User: A methionine on one of my target's helices faces a designed 67-residue minibinder. The target is an ABC transporter substrate-binding protein from Pedobacter, or possibly one domain of it.

Target: MPSLSELINAENNAELREELLERLAIVEHKIKFMDKVPVCFLDTLGQPHIELSSFAELGGAVLTTSPLEAVYIIFHEQGRQLGDLMRTAPVLMSEEWPAVKFNRVCLLADDYKTNKALEGVSLVEDIAEMIHPGHFIFGYEGDKWIRFTV

Starting binder: MKAKYSKIDRGLVNSMAKLYLDDPSEFIEEIAEIYNKEIAGLPEDERYEKLFEASEELVKKIKERNQ

This is the structural model for those sequences.
């Protein structure tokens, strides 16, 4: 799988390529002085994964495979939409997890074709929004992802 | 009608309303009645599954009712 940088550089449309670079730069400039956010991705069996690591790291995350170490938990699984995640995530959660205690749980639909530069950049943006509440608004909360809040 | 939800139960109810409904008010009121009557006394893991199932069914009913 090519990196997001490689996907962007391979875009034939120069206007799109420049837009995508600018969108990434905006995210990077906003988060560059912020601490990295420990994030654990969990699938519908409660197993940690690092499938989205390159996108999440560009969004300001540092990945952990331990829910107890994570500041944010993001439920995501290839092929799963928000309804699938809503059915399974509550059973998997523990109130002992800091992310659950402090309302830092998100559900992320597999609604990004990450082999496309545009959608890869959108995923970086959405992860940045999830883990930095109040710093970004990209418009897909309630559509491609939700915050699990009390 | 009020329900004494755990944190995760409340998160589930709120998230279902947010995801599927423009106006959550009917859902929030009616799901609380179902929870108190049928769900609150169940073991934790069974409780989450039943609450999701009830929430999903109620969302469908409310959408049909309001079409």
């Amino acid at each position: 799988m090519p990196s997001l940088s490689e996907l962007i550089n391979a875009e034939n449309n120069a206007e799109l390529r420049e837009e995508l670079l600018e969108r990434l730069a905006i995210v990077e400039h906003k988060i560059k002085f912020m601490d990295k956010v420990p994030v654990c991705f969990l699938d519908t069996l409660g197993q940690p994964h690092i499938e989205l690591s390159s996108f999440a790291e560009l969004g300001g995350a540092v990945l952990t495979t331990s829910p107890l170490e994570a500041v944010y938990i993001i439920f995501h699984e290839q092929g799963r939409q928000l309804g699938d995640l809503m059915r399974t995530a509550p059973v998997l959660m523990s109130e002992e997890w800091p992310a659950v205690k402090f309302n830092r749980v998100c559900l992320l639909a597999d609604d990004y074709k990450t082999n496309k530069a545009l959608e890869g950049v959108s995923l970086v943006e959405d992860i940045a929004e999830m883990i930095h509440p109040g710093h970004f608004i990209f418009g897909y909360e309630g559509d491609k992802w939700i915050r699990f809040t009390v | 009608m009020k329900a004494k939800y755990s944190k995760i139960d409340r998160g589930l109810v709120n998230s279902m309303a947010k995801l599927y409904l423009d106006d959550p008010s009917e859902f929030i009121e009616e799901i609380a009645e179902i929870y108190n009557k049928e769900i609150a006394g169940l073991p934790e893991d069974e409780r989450y599954e039943k609450l999701f199932e009830a929430s999903e069914e109620l969302v469908k009913k409310i959408k049909e009712r309001n079409q």

What surrounds that methionine?

Reply: It is the target's Met86, in a helical stretch that also carries Arg87, Pro90 and Val91, near the strand residue Ile146 and the loop residue Phe148. The binder meets this surface with its first and third helices. Every residue discussed from position 82 upward is the target's, and the lower numbers are the binder's. All structures and effects on binding here are computed, not measured.

User: What does Y48L, in the binder's third helix, do?

Reply: Predicted affinity rises. Leu48 rests against the target's Pro90 and Val91, just as the tyrosine does, so the contacts alone don't explain the gain. A compact aliphatic side chain may fit this nonpolar patch better than a ring. This variant becomes the running best.

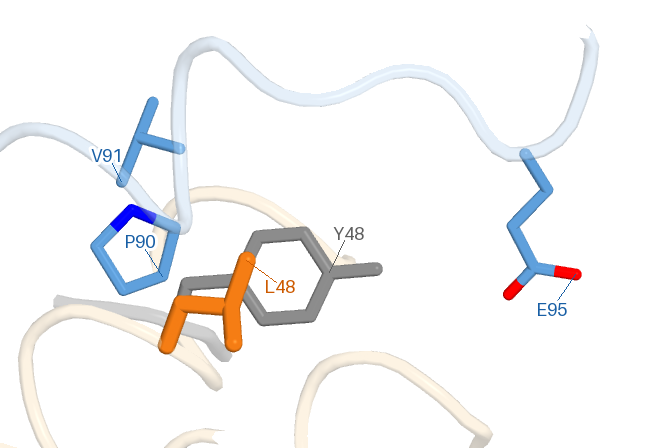
Y48L is shown near Pro90 and Val91, with the old side chain gray, the new one orange and target residues blue. Here and below, any dashes link polar atoms that lie close in one sampled model; the discussion ignores those that don't recur across predictions.

User: And adding G11A and S15T in the first helix?

Reply: The pair is predicted to stabilize the complex. Gly11 only grazes the target, whereas Ala11 sits against Phe148. Thr15 keeps the serine's contacts with Met86 and Phe148, adds Ile146 and hydrogen-bonds to the Thr149 backbone. The binder's Leu19 also reaches Ile146. Each substitution adds a methyl group that may fill space, but neither can be credited alone. Both carry forward.

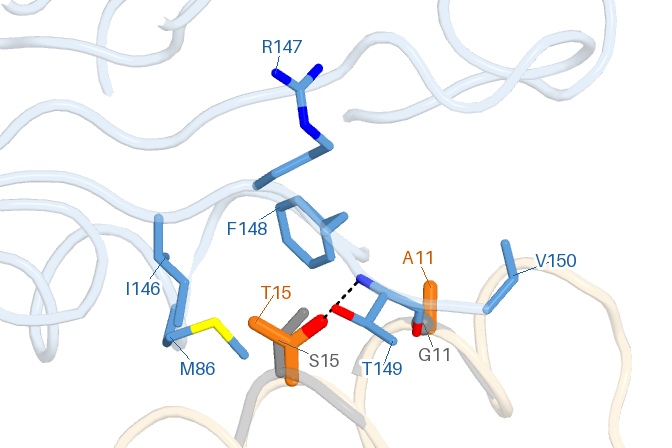
G11A and S15T are shown with the target's Met86, Ile146, Phe148 and Thr149.

User: What happens with F52K?

Reply: The modelled interaction gets much weaker. Phe52 lies against the target's Met86 and Arg87, while the lysine variant cannot be placed reliably. Losing the ring and putting a positive charge near an arginine are plausible causes.

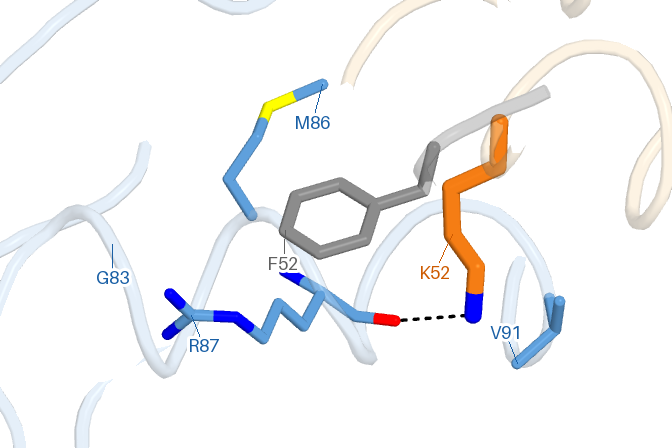
F52K is shown beside the target's Met86 and Arg87.

User: How does L19W fare?

Reply: Predicted affinity falls sharply. Leu19 touches the target's Leu82 and Ile146. Tryptophan keeps Ile146 but trades Leu82 for Glu141 and Gly142, and the binder's Lys18 loses both its salt bridge to Glu141 and its contact with Ile146. The large ring seems to crowd out its neighbour.

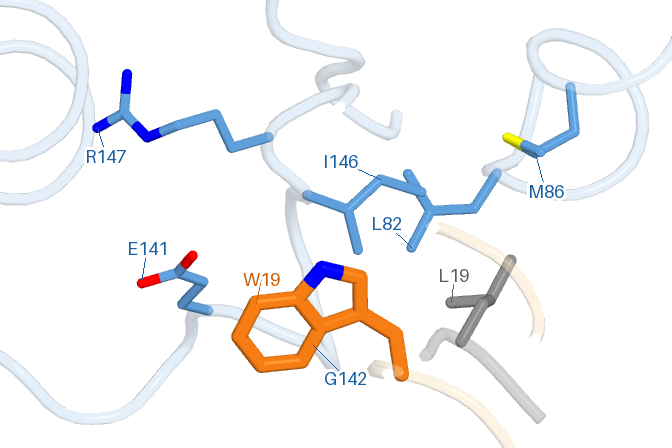
L19W is shown among the target's Leu82, Glu141, Gly142 and Ile146.

User: What about L12Q?

Reply: It is predicted to destabilize the complex greatly. Leu12 nestles against the target's Pro90, and with glutamine no trustworthy bound arrangement emerges. An amide probably suits this spot poorly, since proline's hydrocarbon ring offers it no hydrogen bond.

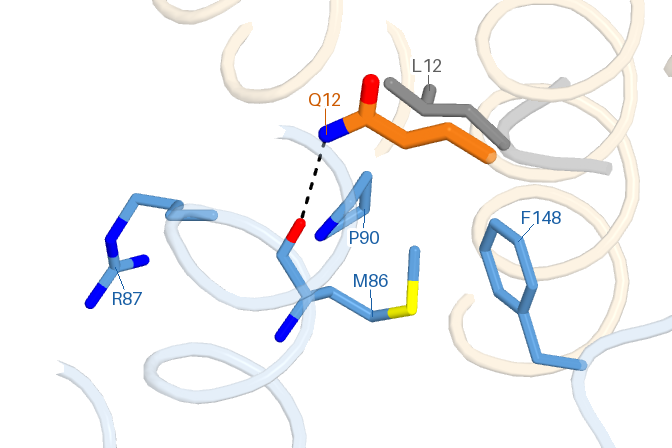
L12Q is shown with the target's Met86, Pro90 and Phe148.

User: Does S6L, in a binder loop, change anything?

Reply: Predicted affinity is essentially unchanged. Ser6 merely brushes the target's Glu95, and leucine finds no lasting partner, so the extra hydrophobic surface appears to go unused. Ser6 stays.

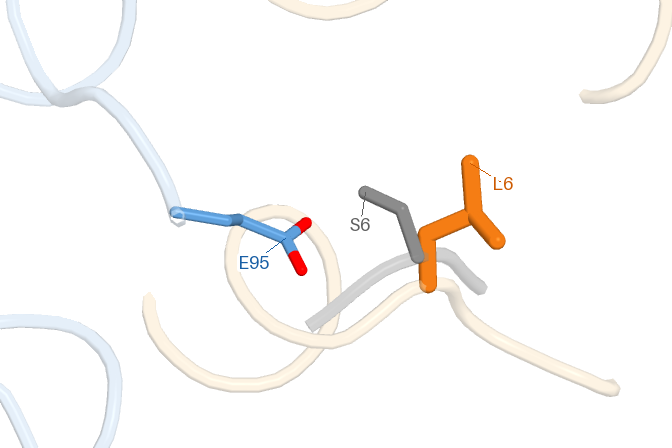
S6L is shown near the target's Glu95.

User: What does F52N do?

Reply: The modelled interaction weakens greatly. Asparagine hydrogen-bonds to the backbone of the target's Met86 and Arg87, replacing the ring's packing. In the binder, Leu19 gains Met86 and Glu56 gains Arg87, but Leu48 loses Pro90 and Glu44 comes close to the like-charged Glu95. The new polar bonds apparently cannot replace a broad nonpolar face.

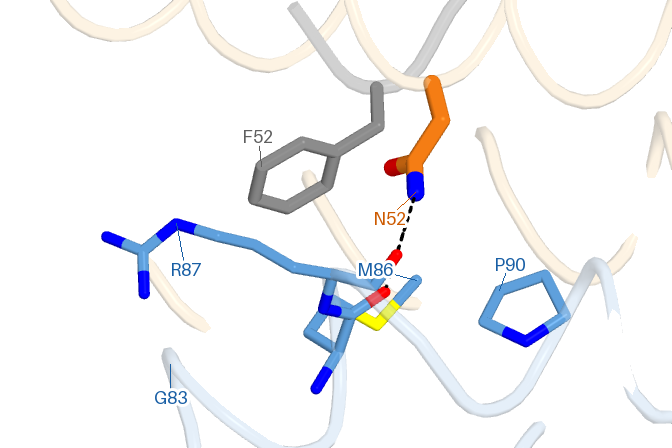
F52N is shown with the target's Met86, Arg87 and Pro90.

User: And I8V together with R10Q?

Reply: Predicted affinity drops steeply. Ile8 reaches the target's Pro90, Met93 and Glu95, while the shorter valine keeps only Pro90. Position 10 skims the target's end, around Val150, as either arginine or glutamine. The lost packing is the more visible cause, though the two effects aren't separated.

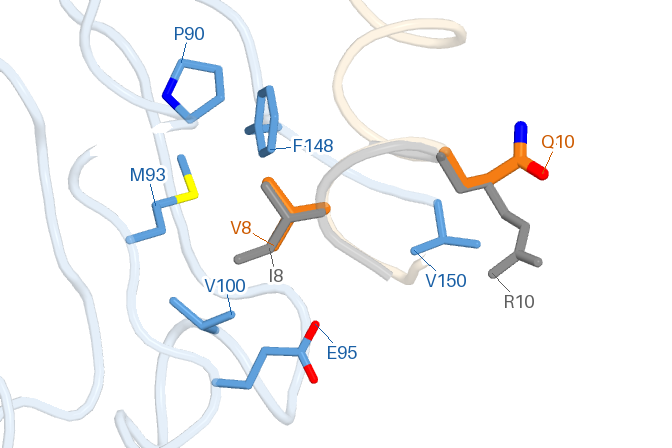
I8V and R10Q are shown with the target's Pro90, Met93, Glu95 and Val150.

User: How about Y20R?

Reply: The modelled interaction gets weaker. Tyr20 has only a glancing contact with the target's Gly83, and arginine has no consistent one. So small a difference doesn't readily explain the result.

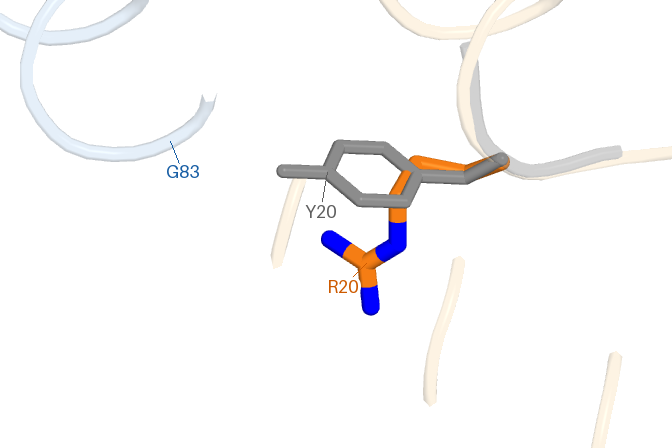
Y20R is shown near the target's Gly83.

User: What comes of M16I with L48F?

Reply: Together they are predicted to destabilize the complex severely. Ile16 touches the target's Met86 as methionine does, and Phe48 adds Arg87 to Pro90 and Val91. Elsewhere, the binder's Lys7 loses its hydrogen bond to Asn103, and Ile8 loses Met93 and Glu95. The bulkier ring or the branched isoleucine may shift the first helix.

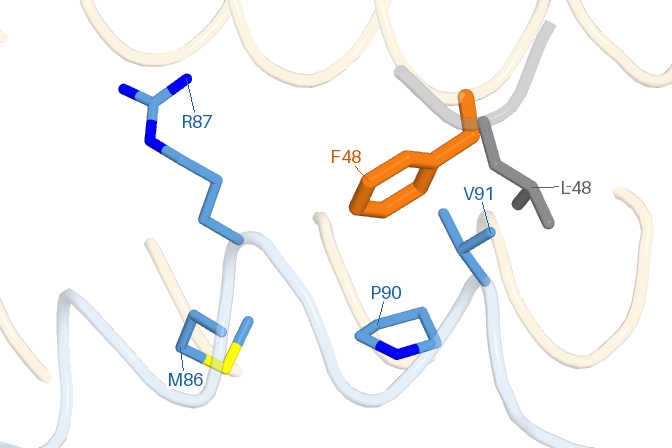
L48F is shown with the target's Arg87, Pro90 and Val91.

User: And A11E with F52S?

Reply: Predicted affinity falls a long way. Ala11 normally meets the target's Phe148, and Phe52 covers Met86 and Arg87, but this variant has no dependable placement. Removing the ring could suffice, given the lysine and asparagine results, so the glutamate's own cost is unknown.

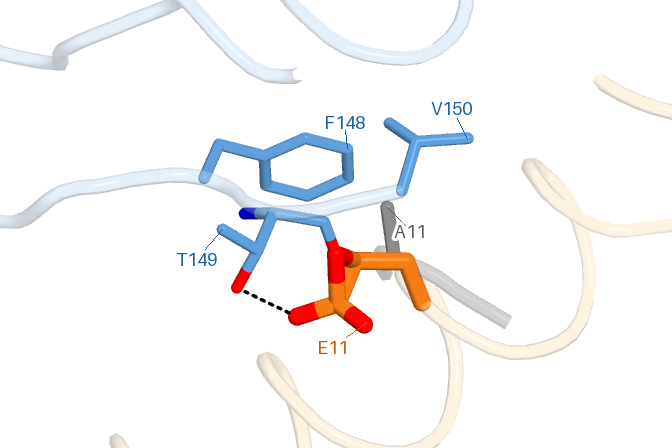
A11E is shown with the target's Phe148, Thr149 and Val150.

User: What does E44R, in the third helix, do?

Reply: The modelled interaction gets stronger. Glu44 has no stable partner on the target, whereas arginine hydrogen-bonds to the backbone of Val91 and Met93. Its long side chain can donate to backbone carbonyls, which a charged glutamate cannot. In the binder, Ile8 also gains Phe148, Ala11 gains Thr149 and Asp45 gains Val91. Arg44 joins the running best.

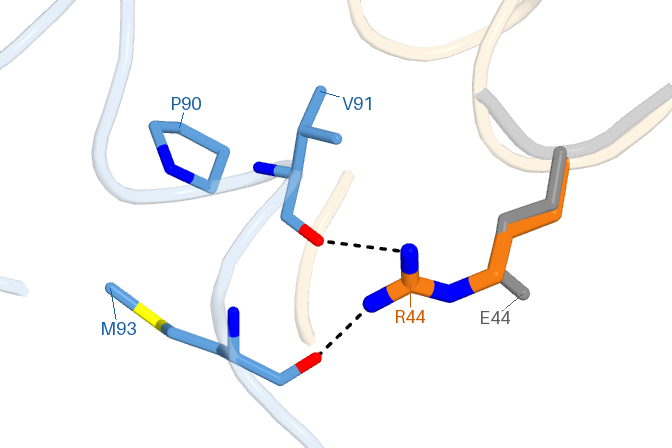
E44R is shown with the target's Pro90, Val91 and Met93.

User: What about T15M on that design?

Reply: Predicted affinity declines sharply. Methionine touches the same target residues as threonine: Met86, Ile146 and Phe148. However, the binder's Lys7 loses its bond to Asn103, Ile8 loses Phe148 and Ala11 loses Thr149. A longer side chain may prop the first helix away from the surface.

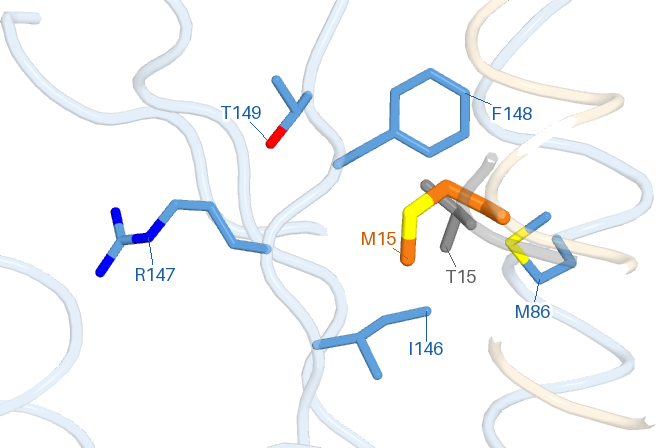
T15M is shown among the target's Met86, Ile146 and Phe148.

User: And R44L?

Reply: It is predicted to destabilize the complex considerably. Leucine cannot form arginine's bonds to the target's Val91 and Met93 backbone, and it makes no sustained contact instead. The binder's Ala11 also loses Thr149, and Leu12 loses Phe148. This suggests that arginine contributes more than simply removing a negative charge.

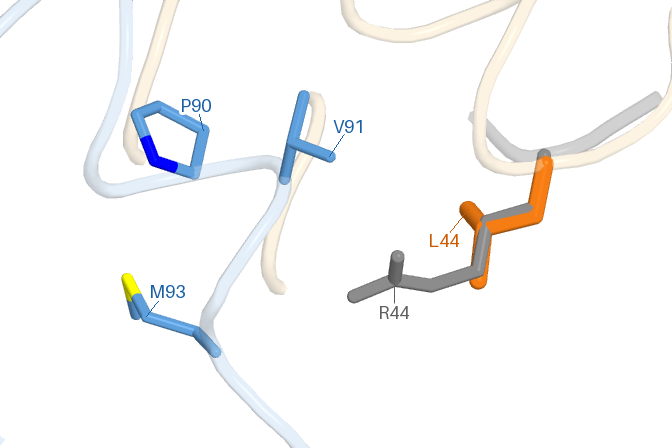
R44L is shown near the target's Val91 and Met93.

User: How do K7L and T15V do together?

Reply: The modelled interaction becomes far weaker. Lys7 hydrogen-bonds to the target's Asn103 and the Lys101 backbone, while leucine only skirts that area. Valine, shaped much like threonine, retains Met86, Ile146 and Phe148. The lysine's lost bonds are the clearer suspect, but threonine's missing hydroxyl could matter too.

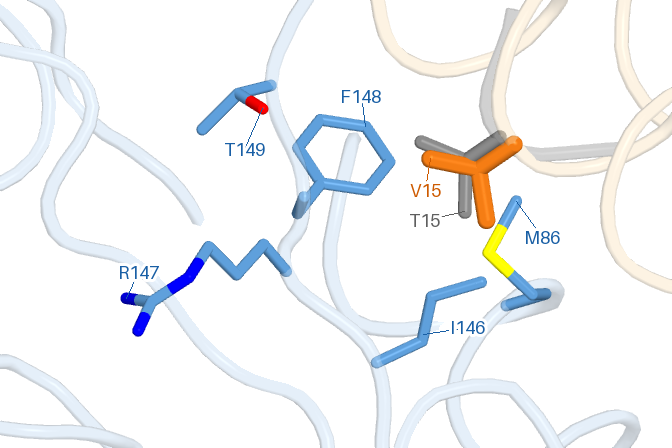
T15V is shown with the target's Met86, Ile146, Phe148 and Thr149.

User: What about R44K with D45P?

Reply: Predicted affinity holds about level. Lys44 keeps the hydrogen bond to the target's Met93 backbone and leans on Val91 instead of bonding to it. Pro45 has less contact with Val91 than aspartate does. Another long, positive donor seems acceptable at position 44, at least in this pairing. Neither substitution is kept.

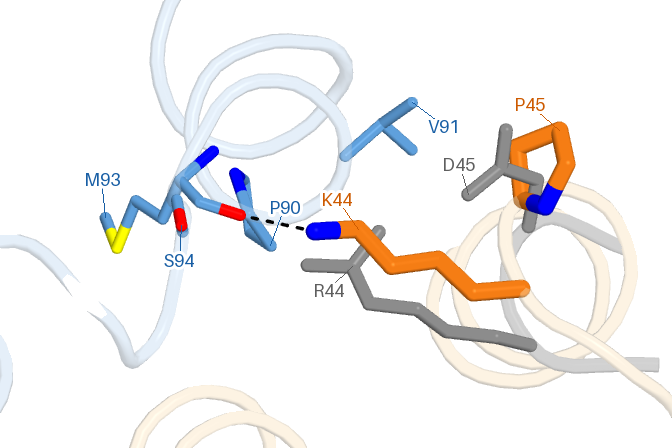
R44K and D45P are shown with the target's Val91 and Met93.

User: And D45S alone?

Reply: The modelled interaction is much the same. Serine hardly reaches the target's Val91, which Asp45 rests against, so that contact probably contributes little. Asp45 stays.

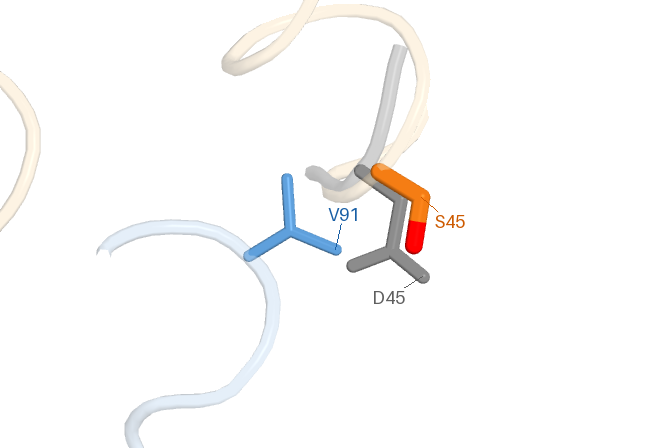
D45S is shown beside the target's Val91.

User: What happens with L48W?

Reply: A large fall in affinity is predicted. Leucine covers the target's Pro90 and Val91, but tryptophan keeps only Val91. The binder's Lys7 gains Val100, yet Arg44 and Asp45 lose their Val91 contacts and Ile8 loses Phe148. As the tyrosine and phenylalanine designs also suggest, a ring may be too bulky here.

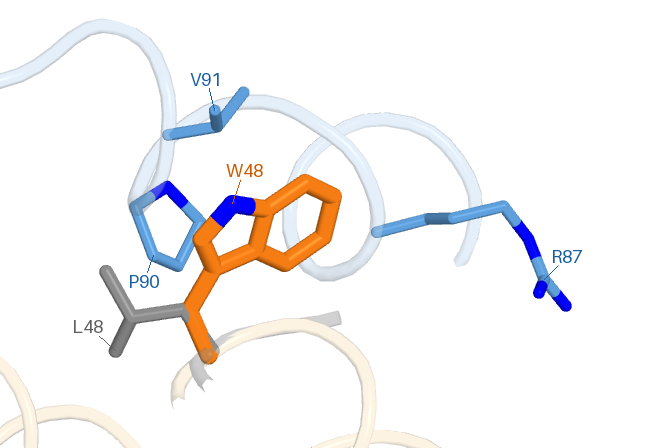
L48W is shown with the target's Arg87, Pro90 and Val91.

User: And I8V with T15S?

Reply: The pair is predicted to destabilize the complex strongly. Val8 keeps the target's Pro90 and picks up Glu95, but gives up isoleucine's contacts with Val100 and Phe148. Ser15 keeps Met86 and Phe148 and bonds to the Thr149 backbone, but loses Ile146, as do the binder's Lys18 and Leu19. Ala11 also loses Thr149. Trimming two methyl groups seems to loosen the packing, though each one's share is unknown.

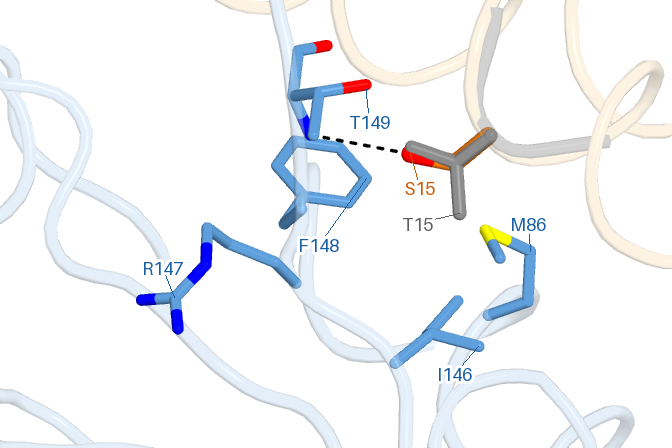
T15S is shown with the target's Met86, Ile146, Phe148 and Thr149.

User: Which design is best overall, and what does this target want?

Reply: The best carries G11A, S15T, E44R and Y48L. Its predicted affinity is far above the starting design's, and its interface is modelled with confidence.

Final binder: MKAKYSKIDRALVNTMAKLYLDDPSEFIEEIAEIYNKEIAGLPRDERLEKLFEASEELVKKIKERNQ

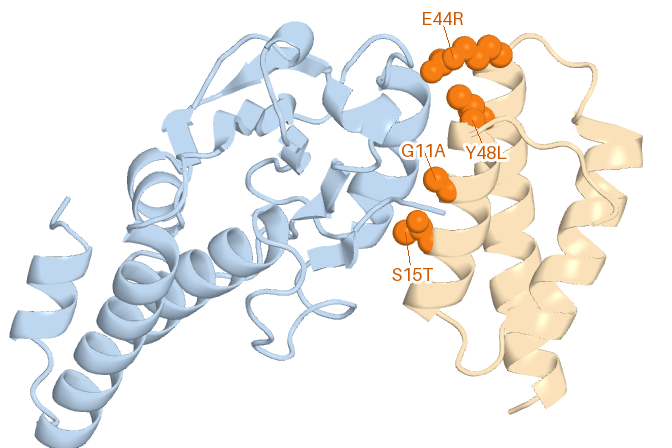
The final complex is shown with the target pale blue, the binder pale orange and the side chains that differ from the start as orange spheres.

The predictions favor a closely fitted nonpolar core over the target's Met86, Pro90, Ile146 and Phe148. The binder's first helix supplies Ile8, Leu12 and Leu19, with the small Ala11 and Thr15 between them, although the evidence for positions 8 and 11 comes only from paired substitutions. The third helix needs a mid-sized aliphatic residue such as Leu48 against Pro90 and Val91, and does best with the ring of Phe52 over Met86 and Arg87.

Around that core, they favor long, positive side chains: Arg44, or perhaps lysine, at the Val91 and Met93 backbone, and probably Lys7 at Lys101 and Asn103 and Lys18 at Glu141. Positions 6 and 45 tolerate the changes tried, while position 20 prefers tyrosine to arginine.

They disfavor polar replacements at 12 and 52, extra bulk at 15, 19 and 48, glutamate or leucine at 44, and probably a shorter side chain at 8.